User: The target is a nucleotidyltransferase family protein from Actinomycetota.

Target sequence: MGPAAVLLAAGAGSRFRGNVHKLLAPLHGRRLIDHALDAALDANIGPVIVVTGALDATTLGLDGRPAGTITIVHNEQWTHGQSGSLLLAAQTASEQGLDAIVVALGDQPAISPAAWRAVAHSTSPLAIADYGGERGHPVRIAAEMFAELPNHGDTGARDLLRHHVHLVEPVPCAGSPADVDTVEELEKWPRQSPTNSP

Starting minibinder: SERFRRFVRSLAGRSPEEQAEAIIELARRLNSREKDELIEAAAEFFAERGYTPRELIDAFADALDEDSWDDFNFLLDLIQLLKELRRSR

A model of the two together, with the target as the first chain:
């Protein structure tokens, strides 16, 4: 048994306010979602599940990937918030006999394959990436915790972690959990440059 | 710092929920270094009074902003330090 890698990509991205959905907007020559999806695939931690909602799989370009590479799950209730998408992913992983999910969002382009792998190796009931004191995705949720997941709301994994902080292992990771919420944030997104430091 | 230790100790007569609310409200106005100092002061205060991680989680439940990773990170750091202080006793 092993975990699934889960990418949550169901939201409307309404705060972005760009000409296209934020997941389709280019960041350094690739769509925002492709940064996140490529990292999850390159991590090779297990089956990859992508949860869709506001945009369908064709629009997100998911059907351009080789057959069998990604499990696509549509959340018909995506307007009810991210927690429903997370629960749907956990149910999908459970039906496949997997013993955990490792979760990130489609709008988090700086999460590395190494971060996915580091978090996936945790044996705690809950684990969260720790980027030098800043915590965020990926989050590992062991199957024993799936019954505790909320079925609605926008908090996703955060509410589960908050209520069970004593079970959370912070896992050291390089990279950043930053997401993109607005056009301004996307336009200001730093390139991975060799260094500006003295 | 001594100012954060004085602040936290001034809460000693309040309920755990009132203590948690006052602490997180202050934390939201602090920079990262000051937050770390507040976390240290709070962890020492709660450890001296025998609080468990579960009791702190329960005390902070209503005070935390459910949409805030910053609030979550504050509690996580506090719990981690509380665990360390309880082990070293």
């Amino acid at each position: 048994m092993g975990p699934a890698a889960v990418l949550l990509a169901a939201g409307a991205g309404s705060r972005f306010r760009g000409n296209v959905h934020k997941l389709l907007a280019p960041l350094h020559g690739r769509r925002l979602i492709d940064h996140a999806l490529d990292a999850a695939l390159d991590a090779n931690i297990g089956p990859v599940i992508v949860v869709t909602g506001a945009l369908d799989a064709t629009t997100l370009g998911l059907d351009g990937r080789p057959a069998g590479t990604i499990t696509i799950v549509h959340n018909e209730q995506w307007t009810h918030g991210q927690s429903g998408s997370l629960l749907l992913a956990a149910q999908t992983a459970s039906e496949q006999g997997l013993d955990a999910i490792v979760v990130a969002l489609g709008d988090q382009p700086a999460i590395s394959p190494a971060a996915w792998r580091a978090v996936a190796h945790s044996t705690s009931p809950l684990a969260i990436a720790d980027y030098g004191g800043e915590r965020g995705h990926p989050v590992r949720i062991a199957a024993e915790m799936f019954a505790e997941l909320p079925n609605h709301g926008d908090t996703g994994a955060r509410d589960l972690l908050r209520h069970h902080v004593h079970l959370v292992e912070p896992v050291p990771c390089a990279g950043s959990p930053a997401d993109v919420d607005t056009v301004e944030e996307l336009e200001k997104w730093p390139r991975q440059s060799p260094t500006n430091s003295p | 710092s001594e100012r954060f230790r004085r602040f936290v100790r001034s809460l000693a007569g309040r309920s755990p929920e009132e203590q948690a609310e006052a602490i997180i409200e202050l934390a939201r106005r602090l920079n990262s270094r000051e937050k770390d100092e507040l976390i240290e002061a709070a962890a020492e205060f709660f450890a001296e009074r025998g609080y468990t991680p579960r009791e702190l989680i329960d005390a902070f439940a209503d005070a935390l902003d459910e949409d805030s990773w910053d609030d979550f990170n504050f509690l996580l750091d506090l719990i981690q330090l509380l665990k360390e202080l309880r082990r070293s006793r």

All structures and binding effects discussed here come from prediction, not measurement.

Suppose someone swaps in Arg54→Thr and Leu75→Lys on the binder. Would that be an upgrade for binding?

Expert: No, a predicted downgrade. Arg54, in binder helix 4, hydrogen-bonds to target His166 and the His163 backbone, while Leu75, in helix 5, rests against target Val165. The mutant has no reliably modelled binding position. Placing a charge beside hydrophobic Val165 may be costly, though either swap could be responsible.

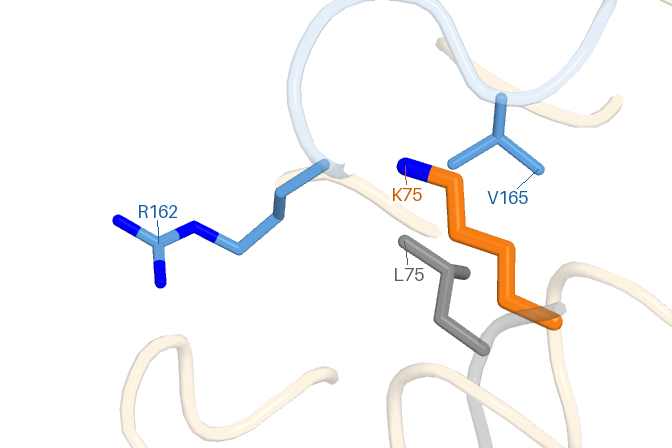
Leu75→Lys near target Arg162 and Val165, with the old side chain gray, the new one orange and target residues blue. The close-ups each come from a single predicted structure, whose polar contacts are dashed; the text goes by what most predictions agree on, which may be fewer bonds.

User: Are Arg9→Asp and Ile57→Asn tolerated without loss of affinity?

Expert: Yes, and predicted affinity even improves greatly. Position 9, in helix 1, makes no lasting target contact with either residue. In helix 4, Ile57 lies against target His163, Val165 and His166, whereas Asn57 hydrogen-bonds to the backbone of His163 and Val165 and still touches His166. An amide satisfying exposed backbone plausibly explains the gain, although the swaps are not separated. This mutant becomes the parent sequence.

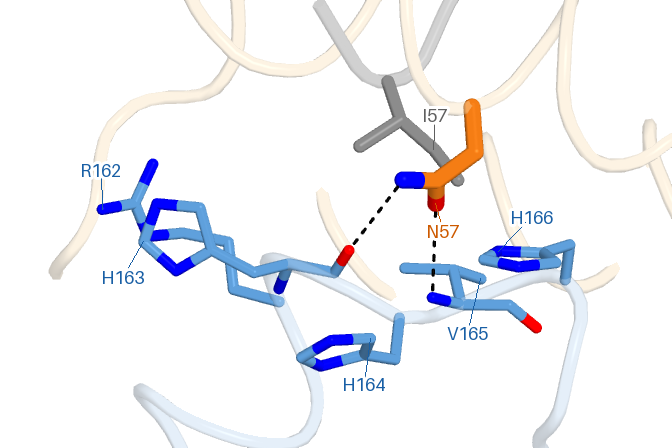
Ile57→Asn beside target residues Arg162 through His166.

User: Is the Arg54→Met, Asp77→Leu mutant worse at binding than the parent sequence?

Expert: Yes, it is predicted to be far worse. Met54 leans on target His166, as Arg54 now does. In helix 5, Asp77 forms a salt bridge with target Arg135, which Leu77 only grazes. Leaving that arginine without its polar partner is the likelier cause.

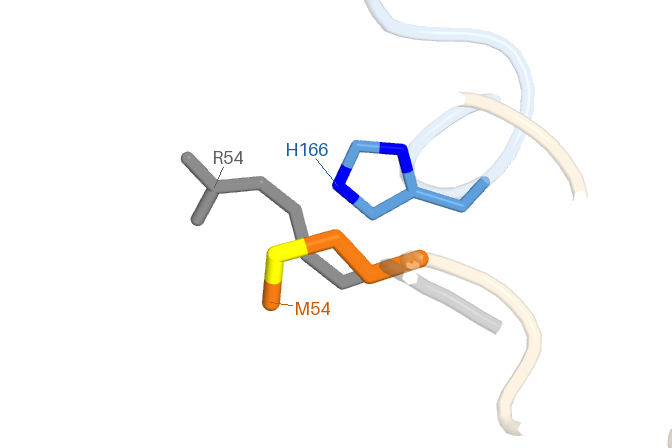
Arg54→Met beside target His166.

User: Do Asn73→Phe and Ile79→Ala reduce the binder's affinity?

Expert: Yes, computed affinity falls sharply. Both sit in helix 5. Phe73 touches target Arg135 but cannot keep Asn73's hydrogen bond to it. Ile79 covers target Val165 and His166, while little Ala79 scarcely reaches Val165. Binder Trp69 also loses contact with target Ile128. Any of these losses could contribute.

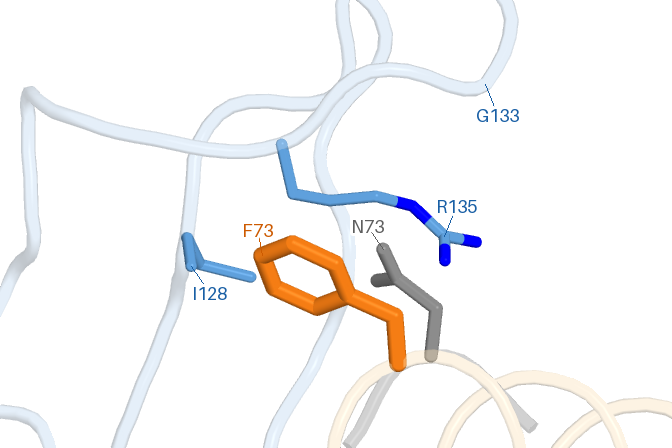
Asn73→Phe among target Ile128, Gly133 and Arg135.

User: After Glu66→Gln and Asn73→Tyr, does the binder bind more or less avidly?

Expert: Less avidly, the predictions suggest. Glu66, in the loop between helices 4 and 5, sits near target Asp159 and forms a salt bridge with Arg162. Neutral Gln66 removes the like-charge pairing but also the bridge. Tyr73 lies against target Arg135 and hydrogen-bonds to its backbone, yet Trp69 again loses Ile128, hinting that a ring at 73 disturbs its neighbor.

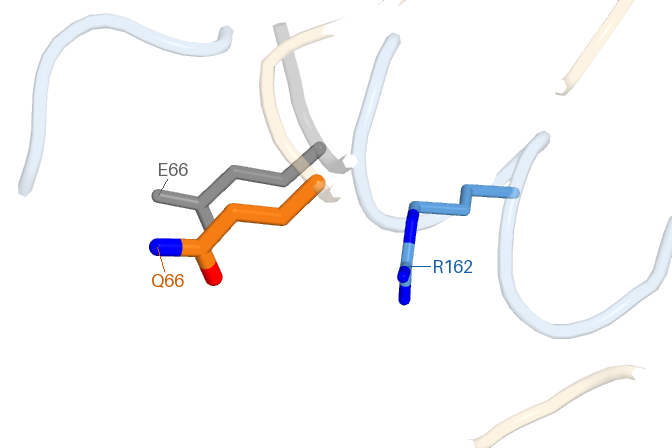
Glu66→Gln beside target Arg162.

User: Suppose someone swaps in Leu76→Met and Asp77→Glu. Would that be an upgrade?

Expert: No, more of a wash in the predictions, so the parent sequence stays. Leu76, in helix 5, nestles among target Arg135, Val165, Val168 and Pro170. Met76 trades Val165 for Ile128, and Glu77 keeps the salt bridge to Arg135. Preserving hydrophobic bulk and negative charge seems sufficient, even though Asn73 loses its hydrogen bond.

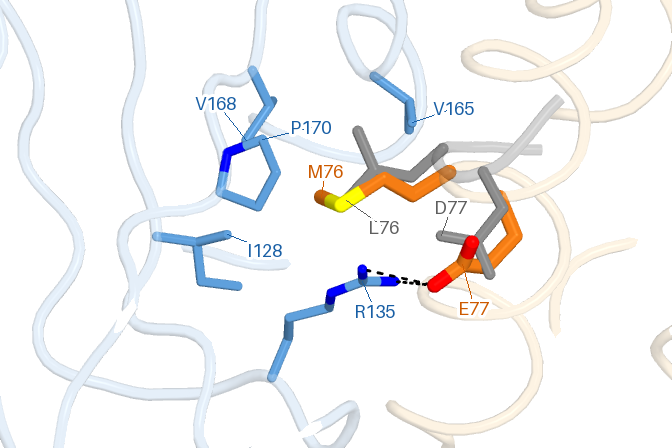
Leu76→Met and Asp77→Glu with target Ile128, Arg135, Val165, Val168 and Pro170.

User: Are Phe72→Val and Asp77→Glu tolerated without loss of affinity?

Expert: Yes, tolerated with predicted affinity about unchanged. Phe72, in helix 5, sits against target Leu161 and Val165, while the smaller Val72 just brushes Arg158 and Val165. Glu77 again pairs with Arg135. The ring appears dispensable here, perhaps because new hydrogen bonds from Asn57 and Glu66 compensate. Neither swap is kept.

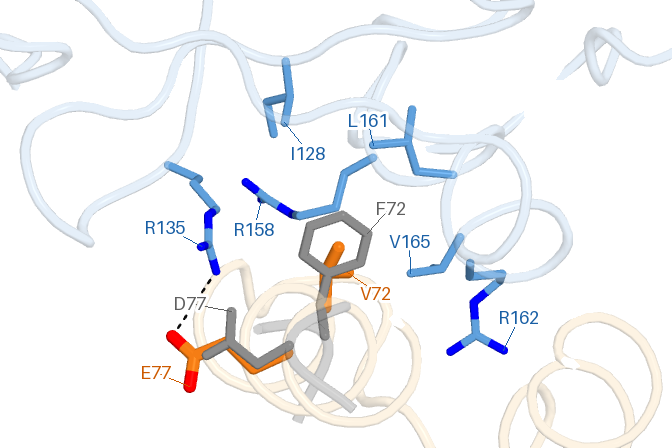
Phe72→Val and Asp77→Glu with target Ile128, Arg135, Arg158, Leu161, Arg162 and Val165.

User: Is the Asp67→Glu, Asn73→Trp mutant worse at binding than the parent sequence?

Expert: Yes, it is modelled as worse. In the loop, Glu67 preserves Asp67's salt bridge with target Arg158. Trp73 gives up the hydrogen bond to Arg135 and lies against that residue and Ile128, which Trp69 no longer touches. Every aromatic tried at 73 coincides with this loss, so crowding is a reasonable inference.

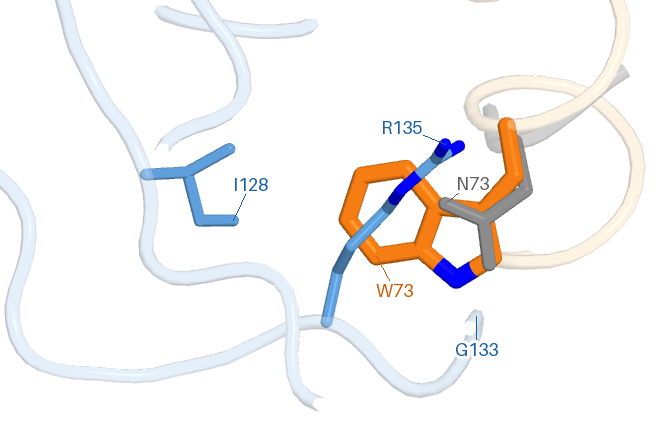
Asn73→Trp among target Ile128, Gly133 and Arg135.

User: Do Ala61→Val and Ile79→Gln reduce affinity?

Expert: No, predicted affinity increases. In helix 4, Ala61 offers a backbone hydrogen bond to target Arg162, while Val61 brings a larger side chain against His163. Gln79 retains Ile79's contacts with Val165 and His166, so reach may matter more there than hydrophobicity. Trp69 also gains contact with target Leu161. Neither swap can claim the credit alone, and both enter the parent sequence.

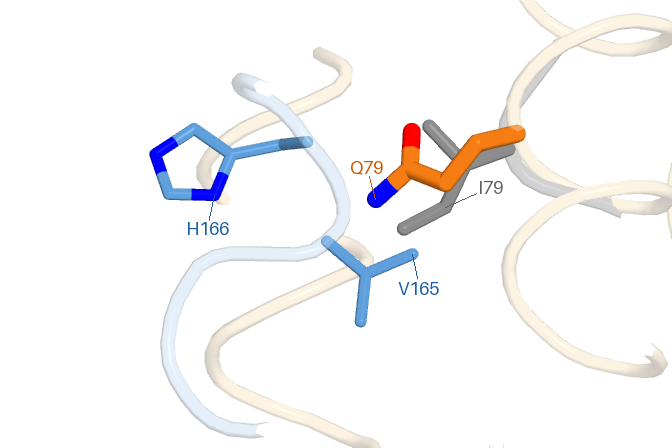
Ile79→Gln beside target Val165 and His166.

User: After Arg54→Asn and Glu66→Tyr, is binding more or less avid?

Expert: Less avid, according to the predictions. Asn54 stays against target His166 and adds a hydrogen bond to it. Tyr66 contacts target Thr155 and Arg162 but loses the backbone hydrogen bond that Glu66 now makes with Arg158, and Trp69 loses Leu161. The bulky ring may be shifting the loop.

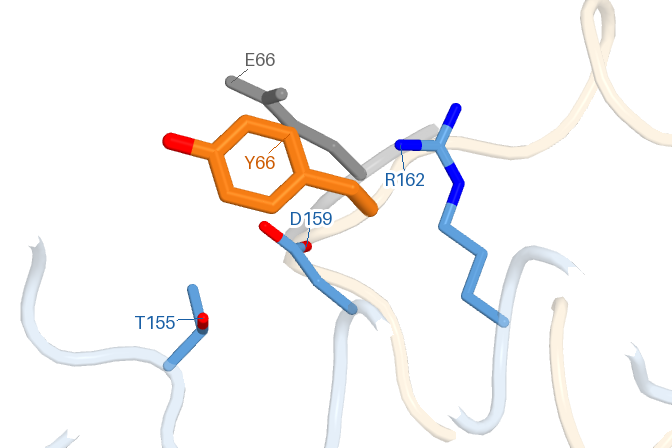
Glu66→Tyr near target Thr155, Asp159 and Arg162.

User: Suppose someone swaps in Glu66→Lys and Leu75→Ala. Would that be an upgrade?

Expert: Yes, a predicted upgrade, and this becomes the parent sequence. Lys66 keeps the backbone hydrogen bond to target Arg158 and the contact with Arg162, without putting a negative charge near Asp159. Ala75 still touches Val165, as Leu75 does. Charge relief may help, but Gln66 also offers it in a mutant that fares worse, so the cause remains uncertain.

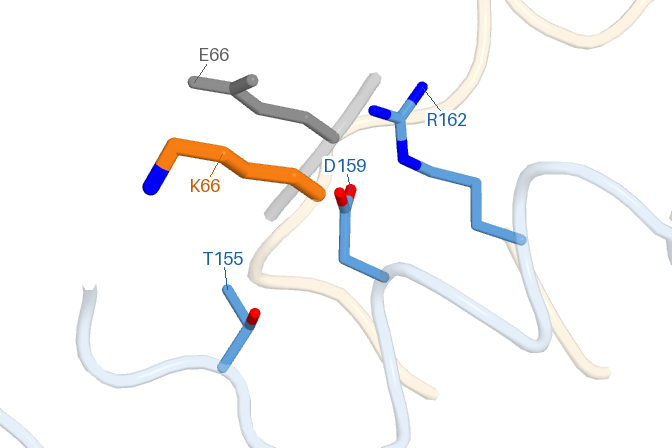
Glu66→Lys near target Thr155, Asp159 and Arg162.

User: Are Asp67→Asn and Arg87→Ala tolerated without loss of affinity?

Expert: Yes, computed affinity is about the same, and the parent sequence stands. Asn67 gives up the salt bridge to target Arg158 and only skims it and Thr155. Position 87, late in helix 5, has no persistent target contact before or after. The loop's salt bridge apparently adds little, perhaps because water competes for those charges.

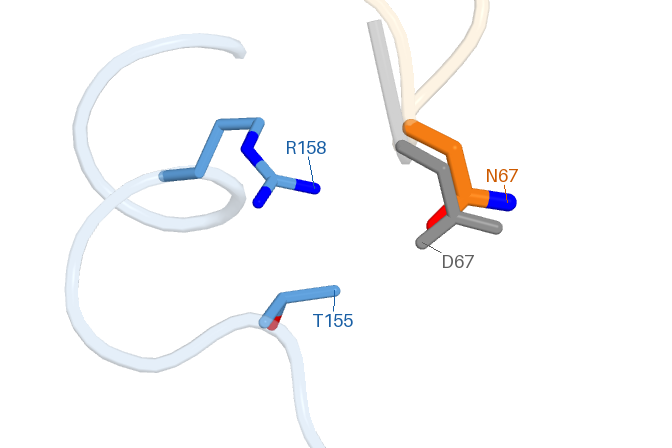
Asp67→Asn near target Thr155 and Arg158.

User: Is the Leu76→Gln, Gln80→Leu mutant worse at binding than the parent sequence?

Expert: Yes, far worse in the predictions. Leu80, in helix 5, touches target Pro170 just as Gln80 does. Gln76 gains hydrogen bonds to Arg135 and the Val168 backbone, while Asn73 loses its own to Arg135. The new bonds probably cannot repay placing a polar amide among Val165, Val168 and Pro170, where hydrophobic methionine is tolerated.

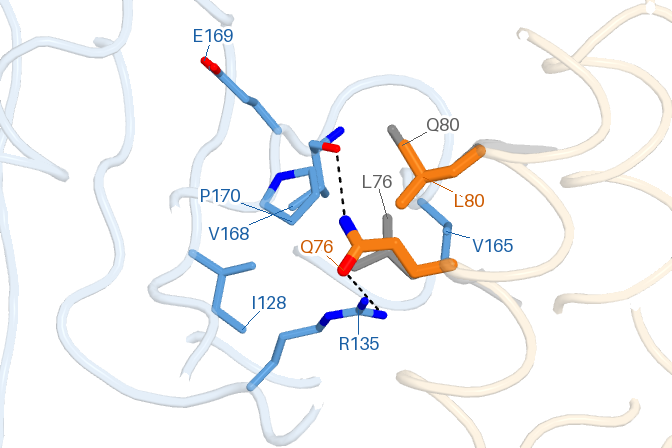
Leu76→Gln and Gln80→Leu with target Ile128, Arg135, Val165, Val168, Glu169 and Pro170.

User: Do Arg54→Glu and Asp77→Asn reduce affinity?

Expert: No, predicted affinity seems steady, and neither swap is adopted. Glu54 rests against target His166 like Arg54, despite the reversed charge. Asn77 replaces the salt bridge to target Arg135 with a hydrogen bond. Alongside the leucine result, this suggests that position 77 needs polarity more than charge.

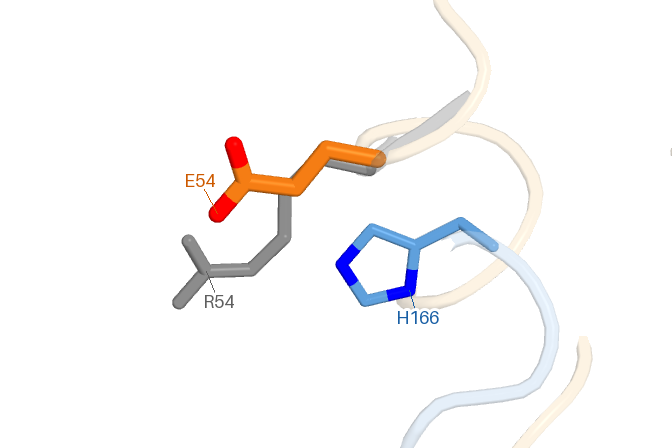
Arg54→Glu beside target His166.

User: After Asp67→Asn and Asp77→Asn, does the binder bind more or less avidly?

Expert: Apparently neither; modelled binding looks unchanged, so the parent sequence stays. Asn67 hardly reaches target Arg158, and Asn77 hydrogen-bonds to Arg135. Both salt bridges disappear together, which supports the idea that neither charge is essential.

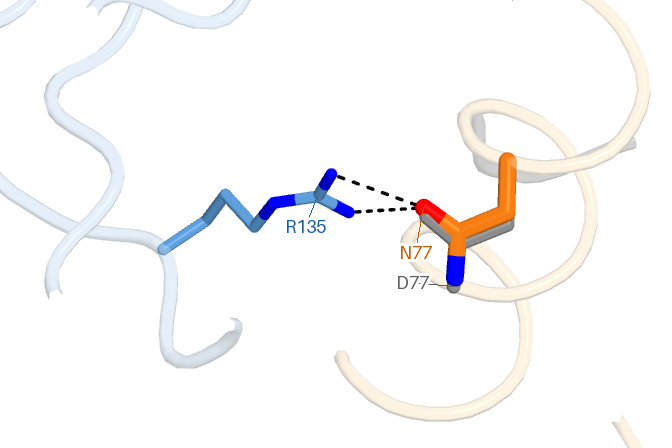
Asp77→Asn beside target Arg135.

User: Which design comes out best overall?

Expert: The one carrying Arg9→Asp, Ile57→Asn, Ala61→Val, Glu66→Lys, Leu75→Ala and Ile79→Gln. It is predicted to bind far better than the start, with a confidently modelled interface.

Final sequence: SERFRRFVDSLAGRSPEEQAEAIIELARRLNSREKDELIEAAAEFFAERGYTPRELNDAFVDALDKDSWDDFNFALDLQQLLKELRRSR

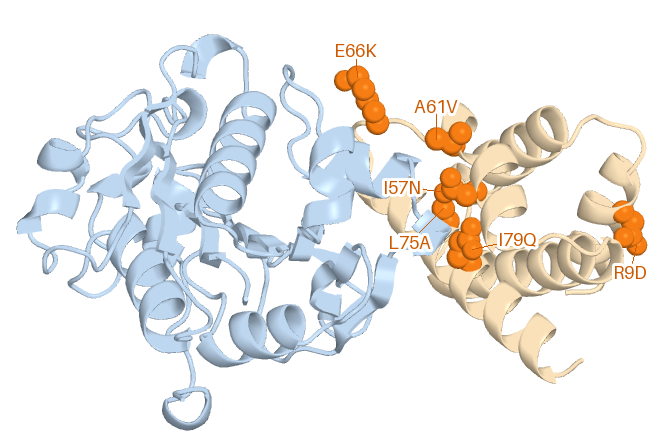
The whole final complex, with the target pale blue, the binder pale orange and side chains that differ from the start as orange spheres.

User: What does this target want from a binder?

Expert: The predictions favor hydrophobic packing bordered by well-placed hydrogen bonds, though paired swaps make each position's share an inference.

On binder helix 4, they favor Asn57 bonding to the backbone of target His163 and Val165, with Val61 against His163. In the loop, Lys66 suits the neighborhood of target Asp159 and Arg162. On helix 5, they favor leucine or methionine at 76 beside target Val168 and Pro170, room for Trp69 against Ile128 and Leu161, and compact Asn73 plus a polar residue at 77 facing Arg135. Beside target Val165, alanine suffices at 75, while 79 seems to need a longer side chain such as glutamine.

The charges at binder positions 54, 67 and 77 and the ring at 72 look negotiable. The predictions argue against aromatics at 73, a polar residue at 76 and leucine at 77, and more tentatively against tyrosine at 66, lysine at 75 and alanine at 79.